Designing a minibinder against a lysozyme family protein

The target is a lysozyme family protein from Eubacteriales, and its sequence here may represent a single domain. The site is mostly helical, with adjoining loops, and mixes tyrosines with polar and charged side chains.

Target sequence: MYYQPVVQKYAEQNGIPEYTDVLLAIMQVESGGKLTDIMQSSGSAGLPNDSLEEESSIRQGCTYFAHLLSKGKSLDCDLDCIIQAYNYGSGFLDYAAKFNGVYSTELAEKFAEKQSGGNTIQYDNPMAVQENGGWRYAYGNMFYARLVKQYLIE

The starting minibinder, 64 residues long: QENDDEEEIEFDEAEIKQLEKIIAELKKELAASEDEGERSQIIHELEKVIFILDAVEKELAALQ

Here is the predicted structure of the unmutated complex.
């Protein structure tokens, strides 16, 4: 895999080399399996990237995940909460800590409902279609941690 | 090699300019936004990008 060495380099620079596989899984989810907007680290610009922008995106993603990992550990949040926070923002870790830092799909759903004011959008991802017919709240992606975990298997 | 620091400086400088542009665009979007959910998402994105910018600026300072 071409990007594995780059992800490993920046994971090491951030002191989290044991999370290289998690970072690669995030990359897969953020790119939709197409590697056109790796890590989704630079906001909503979403333009096709050259190799320099791809490396920058990977570095930014690793830096941000390391930050979330540090905060999540200090709050005793499990890894799934930390992965979900990559999509939701660090405020999700503060929210999850009120529930002993234990991730659940109900917790992720409730946070998105709160942040979106209850507004929903169509979401045709197969996981969402199977679970609820194809919708999510209009804040982040409440399925995010589960989508990432699909890529963490051998 | 000895030029690796110079290449890293240029990389960091380009990244800072990109991040500053993104922040400016997000601030503009926030100023125009009235929806509470949309505003919450933009604020989250701003906090993320500002954190990353600070980290890159610290790396650049350490190379100089």
């Amino acid at each position: 895999m071409y990007y594995q060495p780059v992800v490993q380099k920046y994971a090491e620079q951030n002191g989290i080399p044991e999370y290289t596989d998690v970072l690669l899984a995030i990359m897969q989810v953020e790119s939709g399996g197409k590697l056109t907007d790796i890590m989704q680290s630079s906001g909503s610009a979403g333009l096709p990237n050259d190799s320099l922008e791809e490396e920058s995106s990977i570095r930014q993603g690793c830096t941000y995940f390391a930050h979330l990992l540090s905060k999540g550990k200090s709050l005793d949040c499990d890894l799934d909460c930390i992965i979900q926070a990559y999509n939701y923002g660090s405020g999700f870790l503060d929210y999850a800590a009120k529930f002993n830092g234990v991730y659940s799909t109900e917790l992720a759903e409730k946070f998105a409902e709160k942040q979106s004011g209850g507004n929903t959008i169509q979401y045709d991802n197969p996981m969402a279609v199977q679970e609820n017919g194809g919708w999510r709240y209009a804040y982040g992606n409440m399925f995010y941690a589960r989508l990432v975990k699909q890529y963490l298997i051998e | 090699q000895e030029n690796d620091d110079e290449e890293e400086i240029e990389f960091d400088e380009a990244e800072i300019k990109q991040l500053e542009k993104i922040i400016a665009e997000l601030k503009k979007e926030l100023a125009a936004s009235e929806d509470e959910g949309e505003r919450s998402q933009i604020i989250h994105e701003l906090e993320k990008v500002i954190f990353i910018l600070d980290a890159v600026e610290k790396e650049l300072a350490a190379l100089q």

Every structure and outcome here reflects a prediction model's view of the interface, and none comes from an experiment.

At the outset, the binder's first helix lies against target L52, S56, R59 and Q60. Its second helix runs from target Y139, past Y88, Y64 and H67, to R59. Each variant is made from the current lead, the best design so far, and compared with it.

The first variant makes two replacements, E to T at position 29 and G to N at 37. Binder E29 has no stable contact, while G37 grazes target Q115, S116 and Y139. The model says the pair greatly weakens the interface, so the starting design stays. No reliable placement emerges. Asparagine may crowd the space beside the target's loops, but its effect is not isolated.

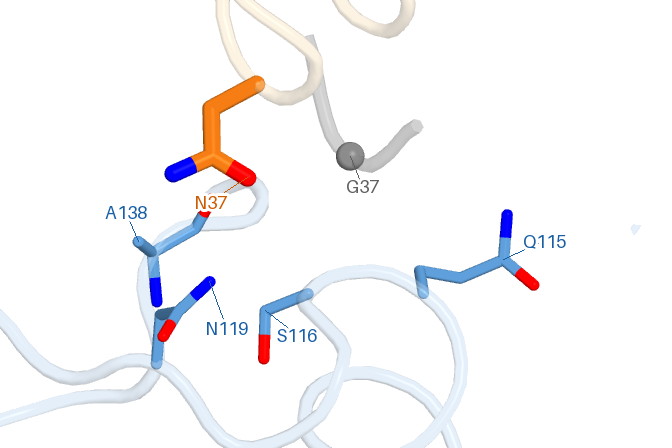
G to N at 37 near target Q115, S116, N119 and A138, with the old side chain gray, the new one orange and target residues blue. Throughout, dashed lines are the polar contacts of just the one model drawn; the description keeps to bonds found in a majority of the models.

Next comes F to R at position 11, where the phenylalanine rests against target L52, E55, S56 and R59. This variant is predicted to be a stronger binder and becomes the current lead. The new arginine lies against target R59. Neighbouring positive charges would ordinarily repel, so the contacts do not explain the gain.

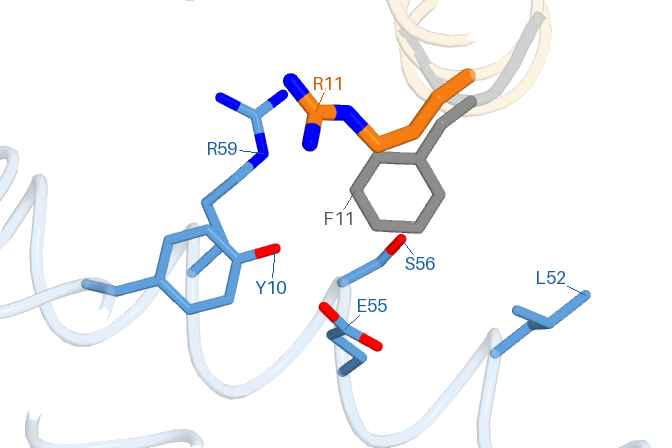
F to R at 11, with target Y10, L52, E55, S56 and R59.

The next variant combines L to N at 19, D to N at 35, G to S at 37 and H to T at 44. The first three make only glancing contacts, but binder H44 lies against target Y88 and G89 and hydrogen-bonds to the N87 backbone. Versus the current lead, it is predicted to bind worse and is dropped. Binder T44 bonds to target Y139 instead, S37 meets target S116 and A138, and R11 comes off target R59. The new contacts apparently do not repay the disturbance.

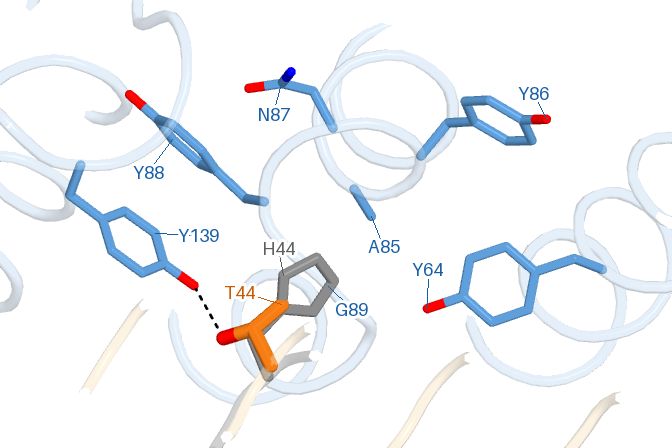
H to T at 44, with target Y64, Y86, N87, Y88, G89 and Y139.

Another variant has E to L at 15, E to S at 36, H to Q at 44 and E to I at 47. Binder E15 bonds to target S56 and forms a salt bridge with R59. Binder E36 skims target Q115, H44 bonds to target N87, and E47 to target S90. As modelled, the set appears to impair binding severely, and it is discarded. The binder cannot be placed with confidence, perhaps because leucine and isoleucine cannot supply the glutamates' polar bonds.

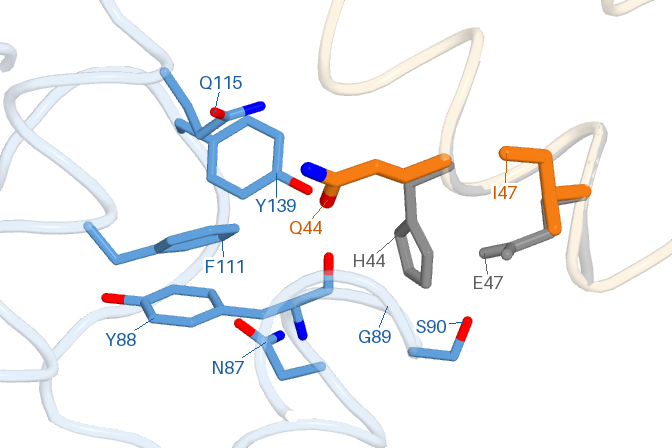
H to Q at 44 and E to I at 47, overlaid on the earlier pose, near target N87, Y88, G89, S90 and Y139.

H to S at 44 is then paired with I to E at 52. The histidine sits by target N87, Y88 and G89, and the isoleucine against target Q60 and Y64. The model says this weakens the interface greatly, and the lead stands. There is no dependable pose, though putting a charge against the target's tyrosine could plausibly be costly.

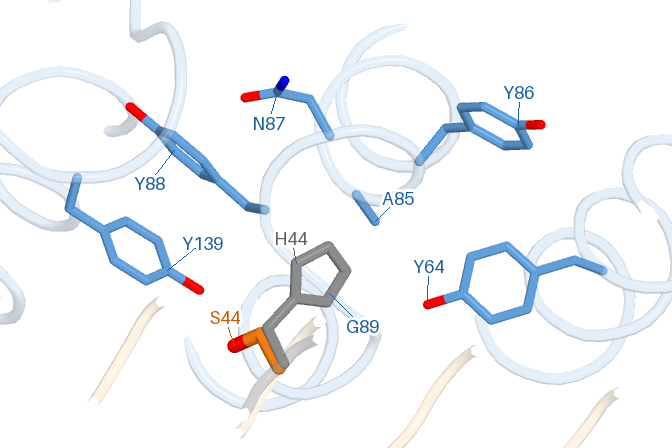
H to S at 44, overlaid on the earlier pose, near target Y64, N87, Y88, G89 and Y139.

The following variant takes Q to S at 41 and I to L at 52. Binder Q41 touches target Y139 and bonds to the G140 backbone, while binder I52 contacts target Q60 and Y64. The result is a stronger predicted binder, and both replacements are kept. Serine retains target Y139 without the backbone bond, and leucine meets target Q60 and T63. Leucine's shape may suit this helical surface better, although either replacement could be responsible.

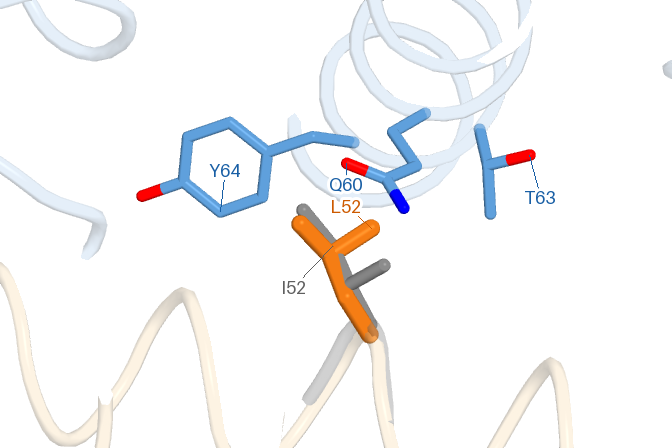
I to L at 52, with target Q60, T63 and Y64.

Next are D to E at 12, E to Q at 36, F to Y at 51 and L to T at 52. Binder D12 pairs with target R59, and E36 skims target K114 to G117. Binder F51 and L52 together cover target Q60, T63, Y64 and H67. Against the current lead, this is predicted to bind far worse and is set aside. No convincing complex forms, possibly because the binder's hydrophobic patch has become more polar.

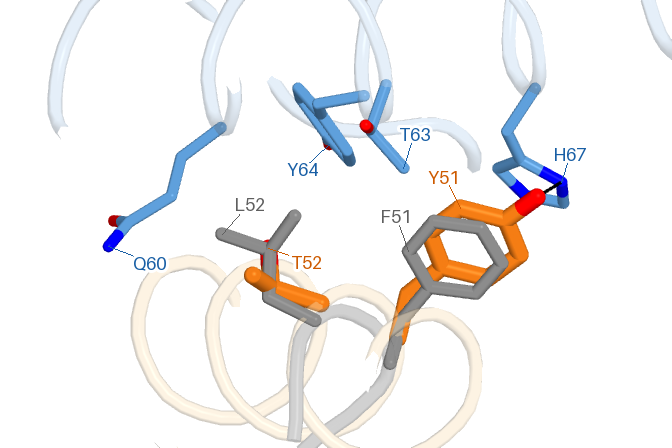
F to Y at 51 and L to T at 52, with target Q60, T63, Y64 and H67.

S to A at 40 comes with H to A at 44. Binder S40 contacts target Q115 and Y139, and H44 contacts target Y88 and G89. Both also hydrogen-bond to the target backbone. The modelled pair appears to enhance binding and is carried forward. Both bonds disappear, leaving binder A40 against target Y139 and A44 just reaching target Y88 and Y139. Alanine is small and favours helices, so a steadier, less crowded helix may outweigh the lost bonds.

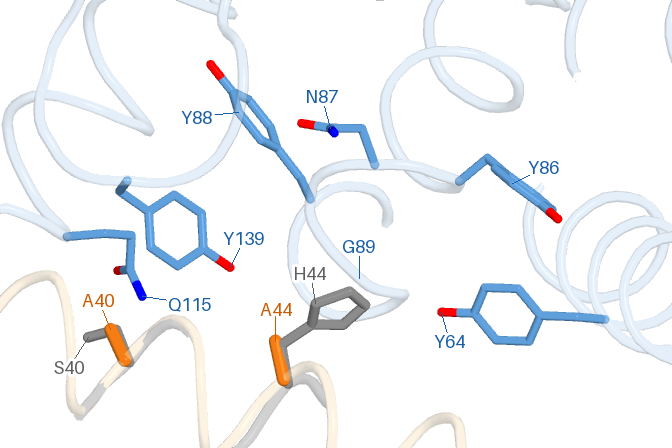
H to A at 44 and S to A at 40, with target N87, Y88, G89, Q115 and Y139.

The next set is R to P at 11, E to K at 15, K to A at 21 and E to N at 38. Binder R11 and E15 both engage target R59, and E15 also holds target S56. Binder K21 is free, and E38 grazes target A138. The model finds a much weaker interface, so nothing is kept. Proline makes no lasting contact, and the new lysine lies against target Q60. A distorted helix and a reversed charge beside target R59 are both plausible causes.

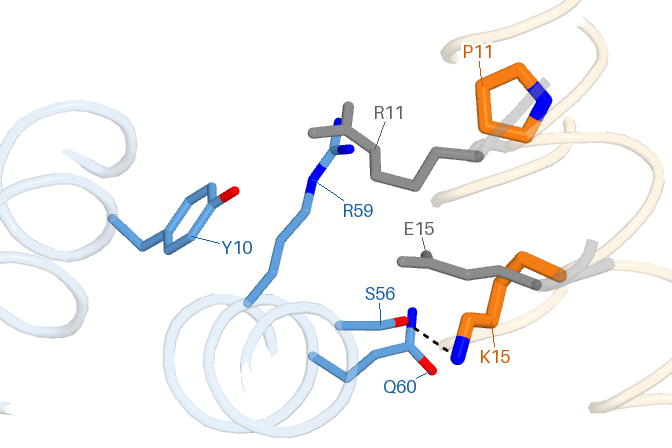
E to K at 15 and R to P at 11, with target Y10, S56, R59 and Q60.

E to R at 36 and E to L at 59 replace, respectively, a light contact with target K114 to G117 and a salt bridge to target R59. This variant is predicted to be a far weaker binder and is dropped. The arginine finds no stable partner, and the leucine only brushes target N14 and T63. Arginine may be unwelcome near target K114, or leucine may suit its polar surroundings poorly.

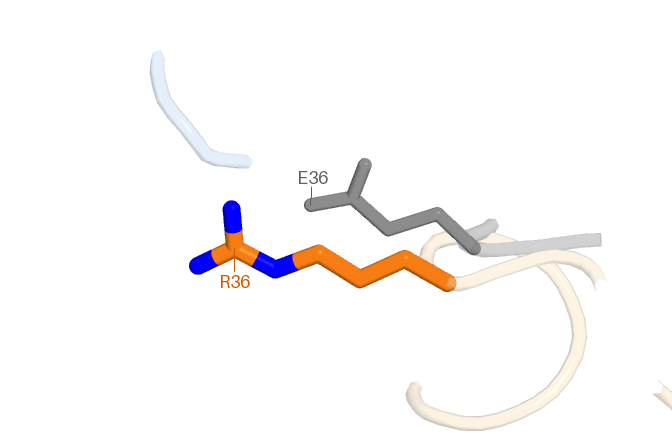
E to R at 36, with the old binder overlaid on the new pose and no target residue close enough to draw.

E to K at 20 is tried with D to N at 35. Binder E20 has no regular partner, and D35, in the loop, grazes target N119. The variant is predicted to bind about as well as the current lead, which stays. Neither new residue holds a contact, consistent with peripheral positions.

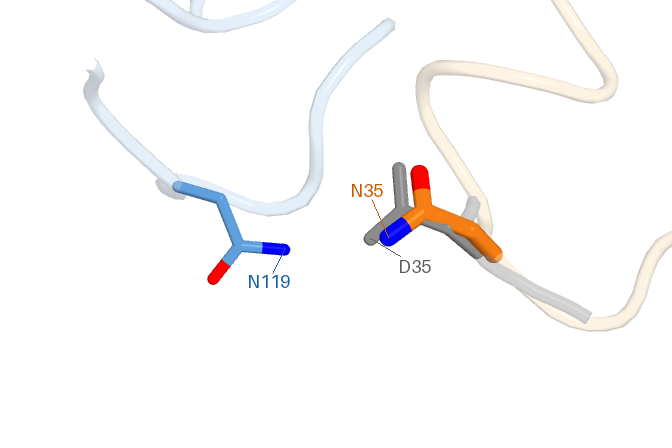
D to N at 35, beside target N119.

Then come R to Y at 11, D to W at 12, Q to S at 18 and A to V at 44. Binder R11 and D12 engage target R59, Q18 skims target Q60, and A44 skims target Y88 and Y139. In the model these appear to impair binding, and they are not retained. The tyrosine bonds to target R59, the tryptophan leans on it, and the valine meets target Y88, G89 and Y139. However, binder positions 12 and 59 lose their salt bridges and binder S41 leaves target Y139, which may cost more than the added bulk returns.

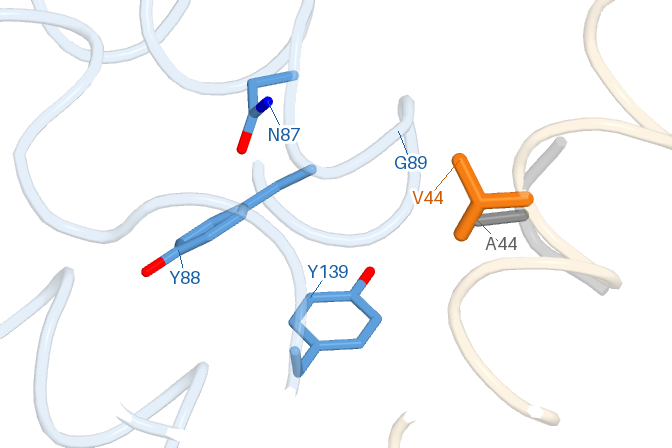
A to V at 44, with target N87, Y88, G89 and Y139.

Another combination is D to T at 5, A to R at 14, D to N at 35 and E to V at 36. Binder D5 and A14 have no stable contacts, while D35 grazes target N119 and E36 target K114 to G117. The model says the set strengthens the interface, making it the current lead. Binder R14 now reaches target L52 and V36 rests on target S116, while binder T5 and N35 are free. Added contact at both ends of the site is a likely reason, though no replacement is tested alone.

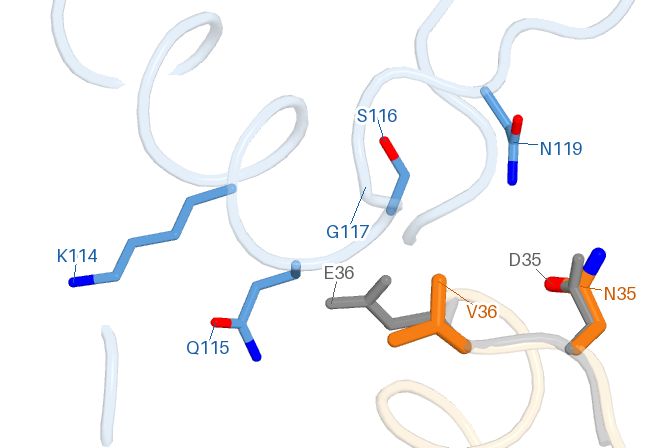
E to V at 36 and D to N at 35, with target K114, Q115, S116, G117 and N119.

The next variant has R to Q at 11, G to Q at 37, L to Q at 52 and E to Y at 59. Binder R11 and E59 engage target R59, G37 skims the region of target S116 and Y139, and binder L52 covers target Q60, T63 and Y64. It is a much weaker predicted binder and is discarded. Every new residue finds a contact, but binder Q52 keeps only target Q60, Y59 cannot form the salt bridge, and binder E15, V36 and S41 lose packing. Bulk at 37 and polarity at 52 may unseat the helices.

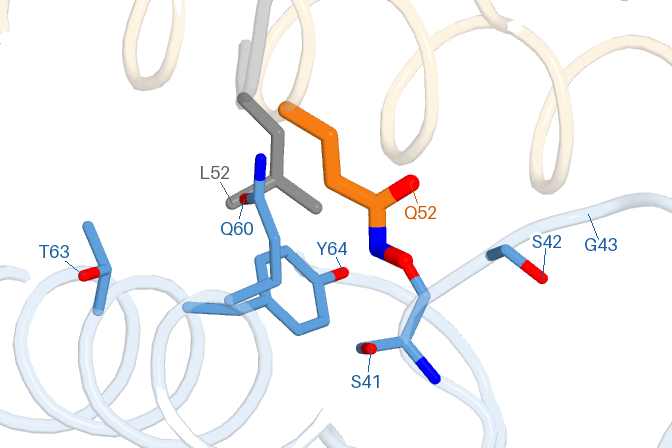
L to Q at 52, with target S41, S42, G43, Q60, T63 and Y64.

R to Q at 11 is also combined with R to V at 14, E to L at 45 and F to Q at 51. Binder R11 touches target R59, R14 target L52, and F51 target Y64 and H67, while binder E45 is free. Versus the current lead, predicted binding is far worse, and the set is dropped. The model cannot settle on a placement. Losing the aromatic ring at 51 is one reasonable suspect.

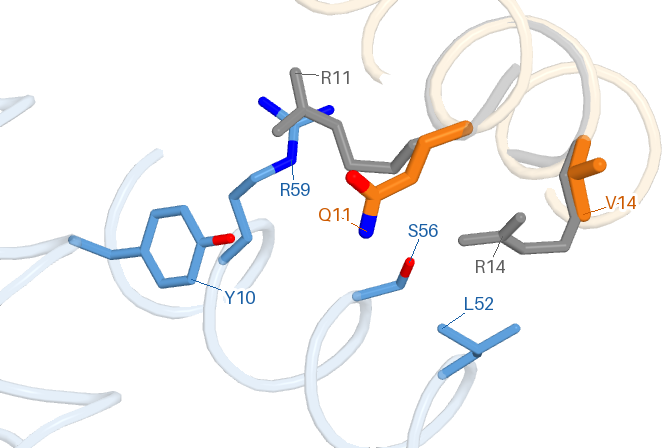
R to Q at 11 and R to V at 14, overlaid on the earlier pose, near target Y10, L52, S56 and R59.

E to A at 45 and V to T at 56 change a residue with no lasting contact and one that brushes target R59. Modelled binding appears essentially unaffected, and the lead is unchanged. The alanine remains free and the threonine still brushes target R59, so little seems to depend on either replacement.

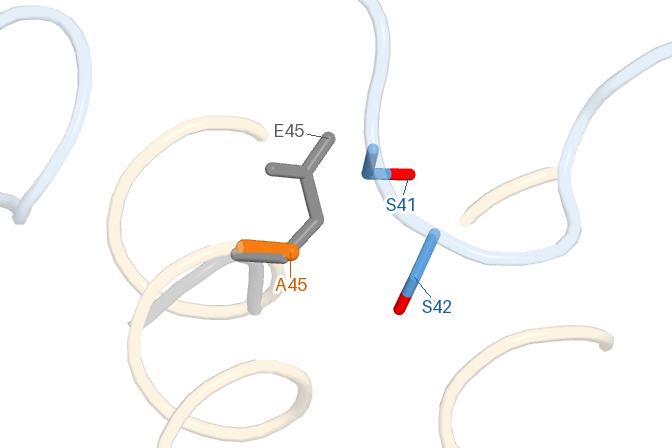
E to A at 45, near target S41 and S42.

Next are R to M at 11, N to S at 35, V to P at 36 and E to H at 59. Binder R11 and E59 engage target R59, V36 touches target S116, and binder N35 is free. The model says the interface remains about as strong, so the lead stays. Methionine spreads over target E55, S56 and R59, serine is free, and proline and histidine make only light contacts. Gains at 11 may offset the lost salt bridge, or that bridge may be dispensable.

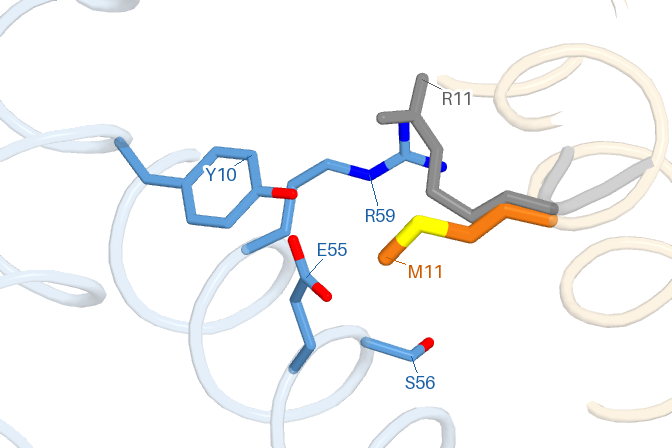
R to M at 11, with target Y10, E55, S56 and R59.

S to G at position 41 removes a side chain that rests on target Y139. The variant is predicted to be about equally effective and is not adopted. Glycine scarcely reaches the tyrosine, suggesting that the serine's contact contributes little.

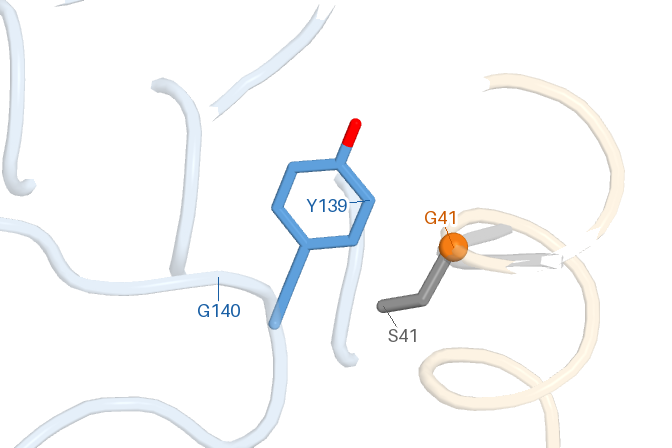
S to G at 41, with target Y139 and G140.

S to N at position 41 enlarges the same side chain beside target Y139. It is predicted to bind about as well as the current lead, so serine stays. Asparagine keeps that contact and bonds to the backbone of target A138 and G140, but binder V36 leaves target S116 and binder L52 leaves target Y64. The gains and losses may cancel.

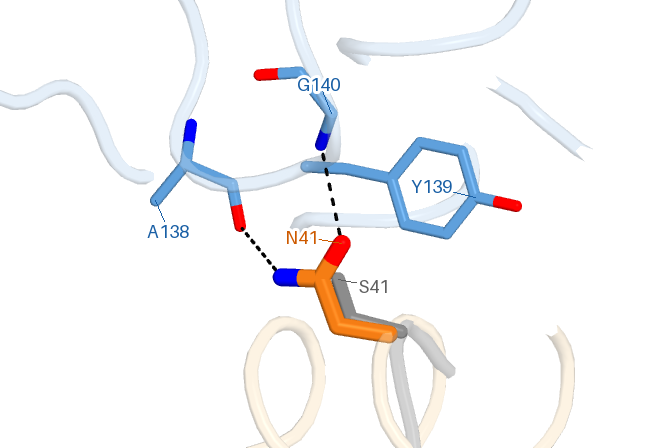
S to N at 41, with target A138, Y139 and G140.

The best design overall is this lead: QENDTEEEIERDEREIKQLEKIIAELKKELAASENVGERASIIAELEKVIFLLDAVEKELAALQ

It differs from the start by T5, R11, R14, N35, V36, A40, S41, A44 and L52. Its interface is modelled with confidence, and it is predicted to bind far better than the starting design.

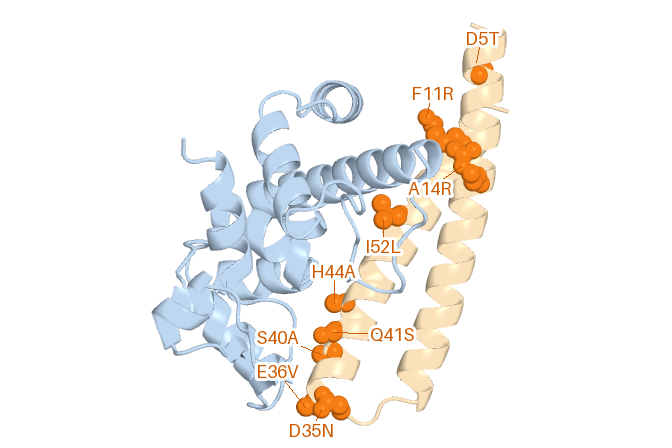
The final complex, with the target pale blue, the binder pale orange and side chains that differ from the start as orange spheres.

The predictions favour a binder that meets target R59 with acidic residues. Binder D12 and E15 form salt bridges to it, and E15 also bonds to target S56 and Q60. Binder E59 adds a bridge that can be spared in at least one combination. Arginine is preferred to phenylalanine at binder position 11, for no evident structural reason. On the second helix, hydrophobic F51 and L52 cover target Q60, T63, Y64 and H67, supported by binder K48 against target Y64 and binder E47 bonded to target S90. Near target Y88 and Y139, the predictions favour the alanine pair at 40 and 44, while position 41 accepts serine, glycine or asparagine. Binder R14 and V36 extend the contact to either edge.

The changes to avoid are inferred from combined replacements and so are less certain. The predictions disfavour variants with polar residues at 51 or 52, loss of the acid at 12 or 15, proline at 11, or a residue larger than glycine at 37. Extra hydrogen bonds alone are no assurance of better predicted binding.